Nanobody mutations against a bacterial NAD(P)H-binding protein

A leucine on a helix of the target, a bacterial NAD(P)H-binding protein, lies at the centre of this site, among other hydrophobic side chains and flanked by loops. The binder is a nanobody. Every structure and binding outcome here is a computer prediction, not a measurement.

Target: MWHVVWCHHKSIIKAMKELGVCRLIDWATPSVHYSKDARSLITIVPGILAGIAFPKAKKEIIAIADAIQSGNLDWTIVRFLAPKDTPYTGKVKVGFGDKKMSFNIAREDIAAFMVKQVESSEYMHSMPIIGS

Starting nanobody: DVQLQESGGGSVQAGGSLTLSCTASGLSSRILATGWYRQAPGKERELIATILNGRSIPYKDSVQGRFIITRDNTGDNTKSTVTLQMNRLKPEDTAVYYCNTYHLRTGGQTWGQGTRVTVSS

Residues are numbered sequentially along each chain, not by an antibody scheme. At the start, the nanobody's Tyr37, Leu47, Thr50, Asn100 and Tyr102 surround that leucine, the target's Leu41. All mutations are in the nanobody, and each design is compared with the best so far, called the working design.

1. What does Leu52Tyr do in CDR2? Predicted affinity falls sharply. Leu52 rests against the target's Ile48, whereas the tyrosine variant has no reliable pose. A long ring with a polar tip may fit poorly against this aliphatic helix face.

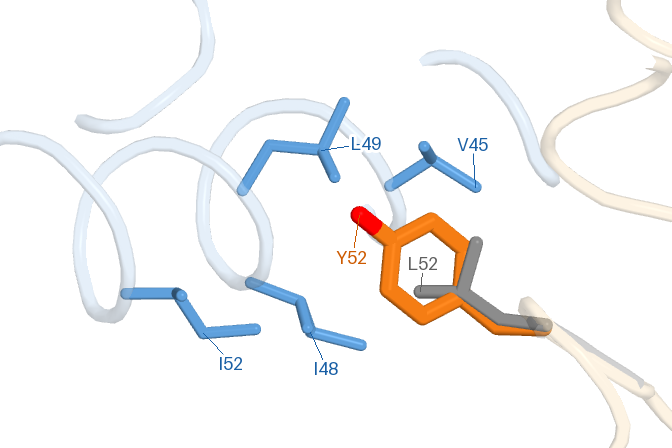
Leu52Tyr is laid onto the earlier pose, with the old side chain gray, the new one orange, and the target's Val45, Ile48, Leu49 and Ile52 blue. Only one of the repeated predictions is pictured each time, with dashes for its possible hydrogen bonds; the text goes by what most predictions agree on, which may be fewer bonds.

2. How does Ile57Phe fare, further along CDR2? It is predicted to impair binding. Ile57 also leans on the target's Ile48, and with phenylalanine the complex cannot be modelled with confidence. Both residues are hydrophobic, so the ring's size or shape is the likelier problem.

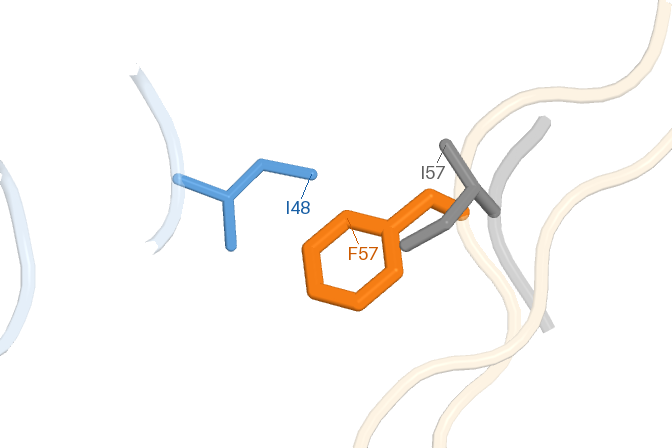
Ile57Phe is shown with the target's Ile48.

3. What happens with Leu52Lys? The design scores far below the working design in the prediction. Leucine's contact with the target's Ile48 gives way to an uncertain pose. Burying a charge against hydrocarbon side chains is probably costly.

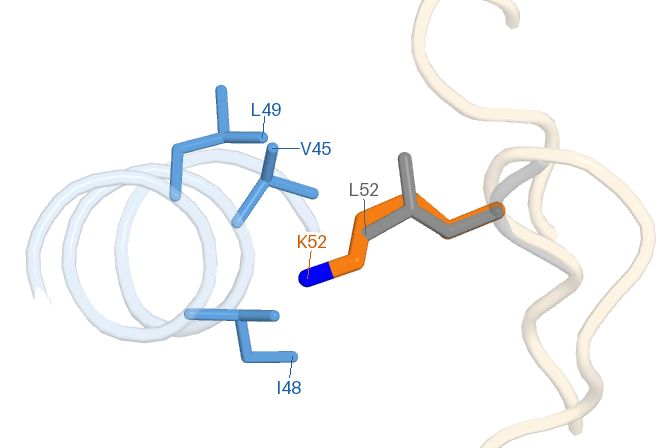
Leu52Lys is laid onto the earlier pose beside the target's Val45, Ile48 and Leu49.

4. What is the effect of Ser56Thr in CDR2? Predicted affinity rises. Neither serine nor threonine touches the target consistently here, so the contacts do not explain the gain, though the added methyl group might steady the loop. Thr56 is carried forward.

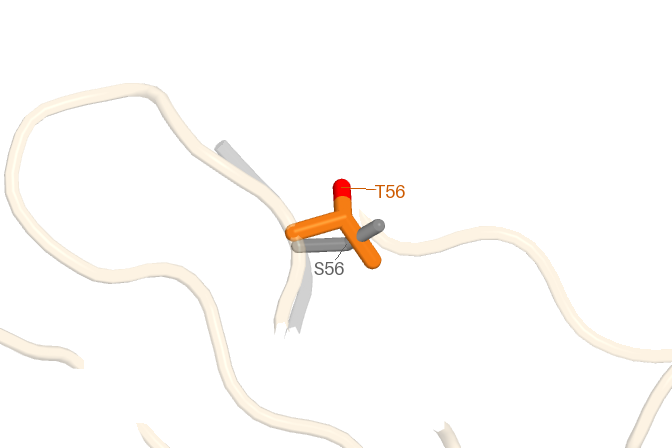
Ser56Thr is shown with no target residue close enough to draw.

5. What comes of Thr101Ser + Tyr102Leu in CDR3? The pair is predicted to improve binding. Position 101 only grazes the target's Leu41, before and after. Tyr102 lies against the target's Leu41, Val45 and Phe103, and the smaller Leu102 keeps the last two. The backbone of the nanobody's Thr106 also gains a hydrogen bond to the target's Asn104. The loop may settle closer to the target, but neither mutation can be credited alone. Both join the working design.

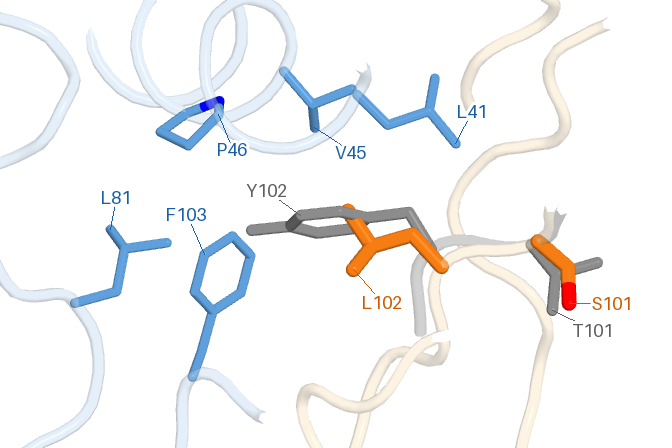
Thr101Ser + Tyr102Leu is shown with the target's Leu41, Val45, Pro46, Leu81 and Phe103.

6. How does Leu52Gly compare? Predicted affinity falls steeply. Leu52 now contacts both Ile48 and Leu49 of the target, and the glycine variant finds no dependable pose. Removing the side chain presumably leaves a gap in the hydrophobic packing and loosens the loop.

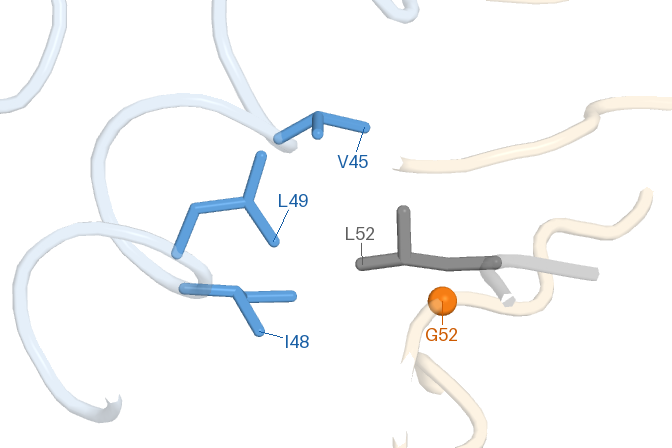
Leu52Gly is shown with the target's Val45, Ile48 and Leu49.

7. What do Gly35Ile + Leu52Tyr do together? They are predicted to impair binding severely. Gly35, in CDR1, brushes the target's Leu41, while Leu52 meets its Ile48 and Leu49. The double mutant cannot be placed reliably. Tyr52 is already damaging alone in design 1, so this says little about Ile35.

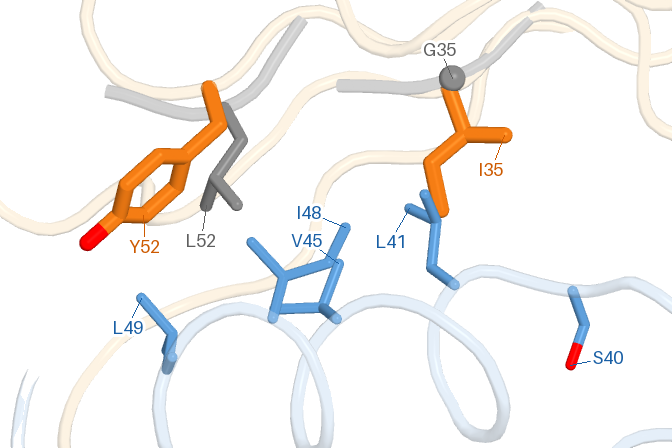
Gly35Ile + Leu52Tyr is laid onto the earlier pose near the target's Ser40, Leu41, Val45, Ile48 and Leu49.

8. What about Gly35Met by itself? Modelled binding scores far below that of the working design. Glycine lies just within reach of the target's Leu41, and methionine leaves the pose unresolved. Even a flexible side chain may take up room that Leu41 needs.

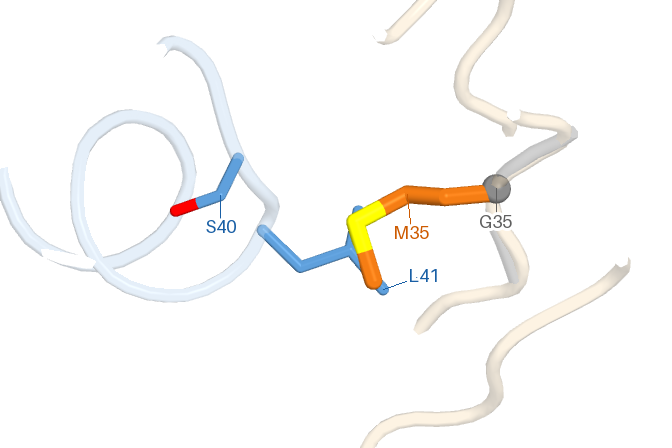
Gly35Met is laid onto the earlier pose beside the target's Ser40 and Leu41.

9. Where does Leu52Ile + Thr106His leave the design? Predicted affinity is essentially unchanged. Ile52 keeps the target's Ile48 and trades Leu49 for Val45, which the nanobody's Ala33 now also reaches. His106 lacks the backbone hydrogen bonds that Thr106 makes to the target's Ser102 and Asn104, and the nanobody's Gln109 loses the target's Ile42. Gains and losses may cancel, and neither mutation is kept.

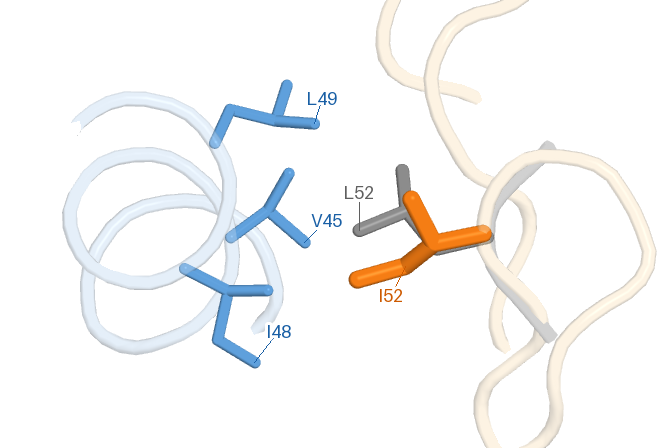
Leu52Ile is shown with the target's Val45, Ile48 and Leu49.

10. How does Gly35Leu turn out? It is predicted to impair binding greatly. In place of glycine's light touch on the target's Leu41, there is no trustworthy pose. Leucine suits a hydrophobic neighbour chemically, which suggests that the obstacle is space.

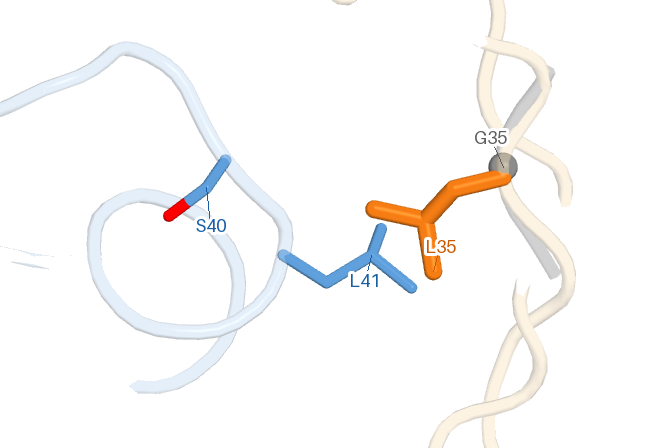
Gly35Leu is laid onto the earlier pose next to the target's Ser40 and Leu41.

11. What does Gly35Phe bring? A large fall in predicted affinity follows. The model again cannot settle on a complex. A rigid ring where glycine skims the target's Leu41 probably crowds the centre of the interface.

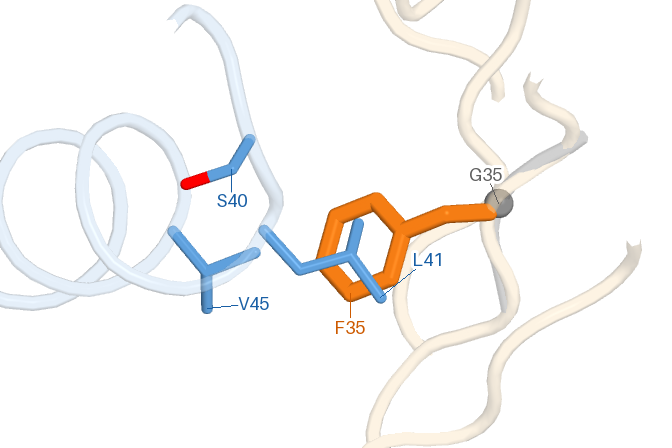
Gly35Phe is laid onto the earlier pose with the target's Ser40, Leu41 and Val45.

12. What is the result of Thr50Leu in CDR2? Predicted affinity stays about level. Thr50 sits against the target's Leu41, whereas Leu50 makes only glancing contact with Leu41, Ile44 and Val45. The nanobody's Tyr37 gains packing on Leu41, but its Pro58 loses a backbone hydrogen bond to the target's Arg39. The extra bulk seems to rearrange contacts without net benefit, so Thr50 stays.

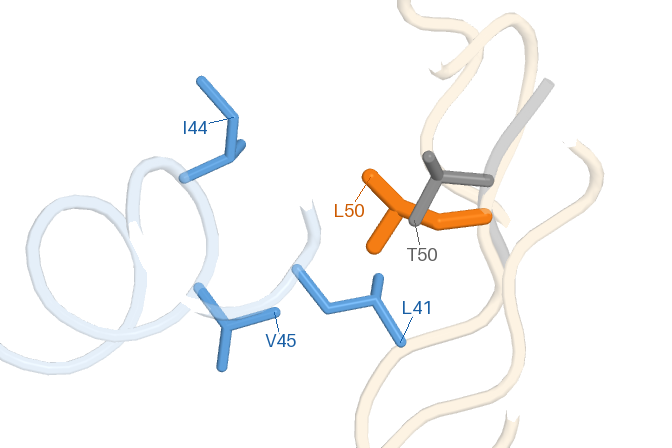
Thr50Leu is shown with the target's Leu41, Ile44 and Val45.

13. How does Gly35Val perform? It scores far below the working design in predicted binding. Glycine's faint contact with the target's Leu41 is again replaced by an uncertain pose. Valine is the smallest substitute tried here, so there appears to be very little room, although disruption of the nanobody's own fold is also possible.

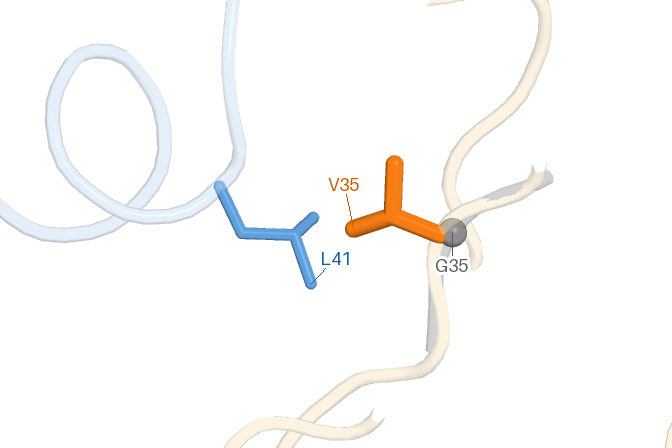
Gly35Val is laid onto the earlier pose beside the target's Leu41.

14. What follows from Leu32Val + Leu52Ile? The predicted result is close to a tie. In CDR1, Val32 keeps leucine's contact with the target's Leu49. Ile52 retains the target's Ile48 and Leu49 and adds Val45, which the nanobody's Ala33 also meets. With design 9, this suggests that position 52 accepts a branched aliphatic residue of leucine's size. The pair is not carried forward.

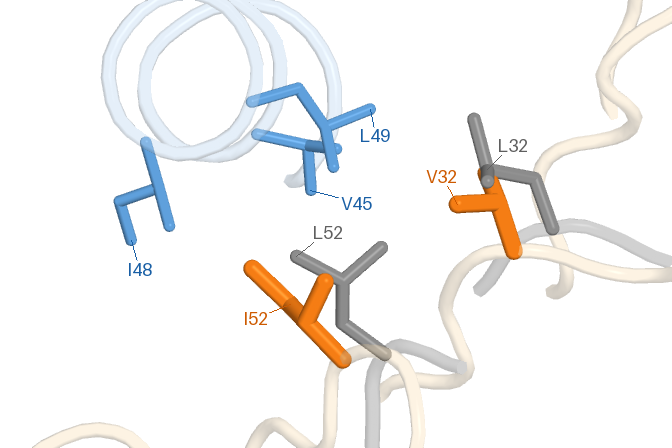
Leu32Val + Leu52Ile is shown with the target's Val45, Ile48 and Leu49.

15. What does Pro58Glu do in CDR2? Predicted affinity rises sharply. Pro58 offers the target's Arg39 only a backbone hydrogen bond, while Glu58 forms a salt bridge with it and lies against the target's Ile44 and Ile48. The nanobody's Leu47 gains a backbone-to-backbone hydrogen bond with Arg39 and contact with Ile44. Its Tyr37 closes onto the target's Leu41, though its Ile57 leaves Ile48. Glutamate plausibly suits this boundary because its carboxylate pairs with the arginine while its methylene groups cover hydrophobic surface. Glu58 enters the working design.

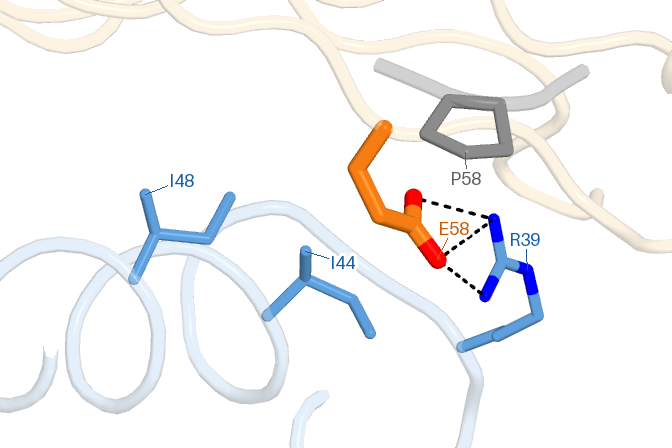
Pro58Glu is shown with the target's Arg39, Ile44 and Ile48.

16. What is the effect of Leu32Ile? It is predicted to impair binding. Leu32 rests on the target's Leu49, which Ile32 only brushes. The nanobody's Tyr37 also loses packing on the target's Leu41, and Glu58 on its Ile44 and Ile48, suggesting a shift across the interface. Branching near the backbone is an incomplete explanation, since Val32 is tolerated alongside Ile52 in design 14. Leu32 stays.

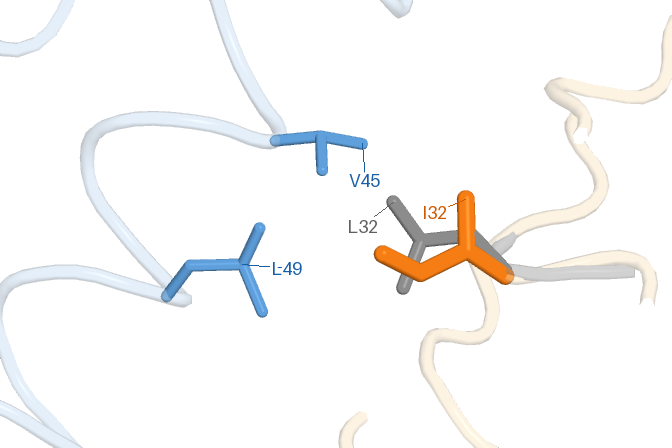
Leu32Ile is shown with the target's Val45 and Leu49.

The best design overall is design 15, carrying Ser56Thr + Pro58Glu + Thr101Ser + Tyr102Leu. Its interface is modelled with confidence, and its predicted binding is far above that of the start.

Final nanobody: DVQLQESGGGSVQAGGSLTLSCTASGLSSRILATGWYRQAPGKERELIATILNGRTIEYKDSVQGRFIITRDNTGDNTKSTVTLQMNRLKPEDTAVYYCNSLHLRTGGQTWGQGTRVTVSS

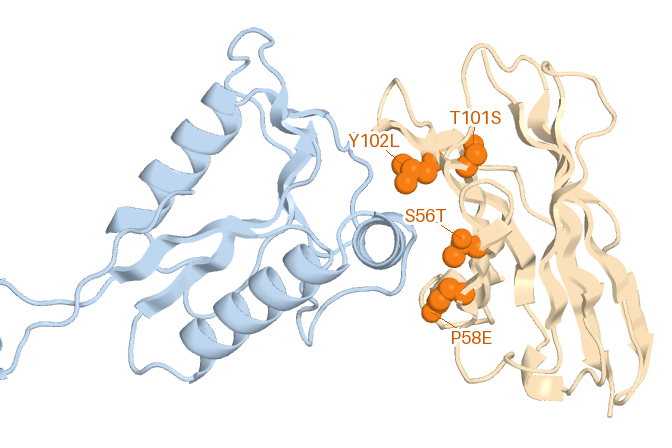
The final complex is shown with the target pale blue, the binder pale orange, and side chains that differ from the start as orange spheres.

What, then, does this target want from a binder? The predictions favor close hydrophobic packing along its helix. The nanobody's Tyr37, Leu47, Thr50, Asn100 and Leu102 enclose the target's Leu41, with glycine at nanobody position 35 apparently leaving it room. Further along, they favor leucine at 32 against the target's Leu49, leucine or isoleucine at 52 against its Ile48 and Leu49, and threonine at 56, which in the final model reaches the target's Ile48 and Ile52.

At the edges, the predictions favor polar partners: glutamate at nanobody position 58 for the target's Arg39, and a CDR3 whose backbone at 105 to 107 hydrogen-bonds to the target's Ser102, Phe103 and Asn104. Ser101 and Leu102 in that loop are supported only as a pair. The predictions argue against valine or larger hydrophobic residues at 35, tyrosine, lysine or glycine at 52, phenylalanine at 57, and isoleucine at 32.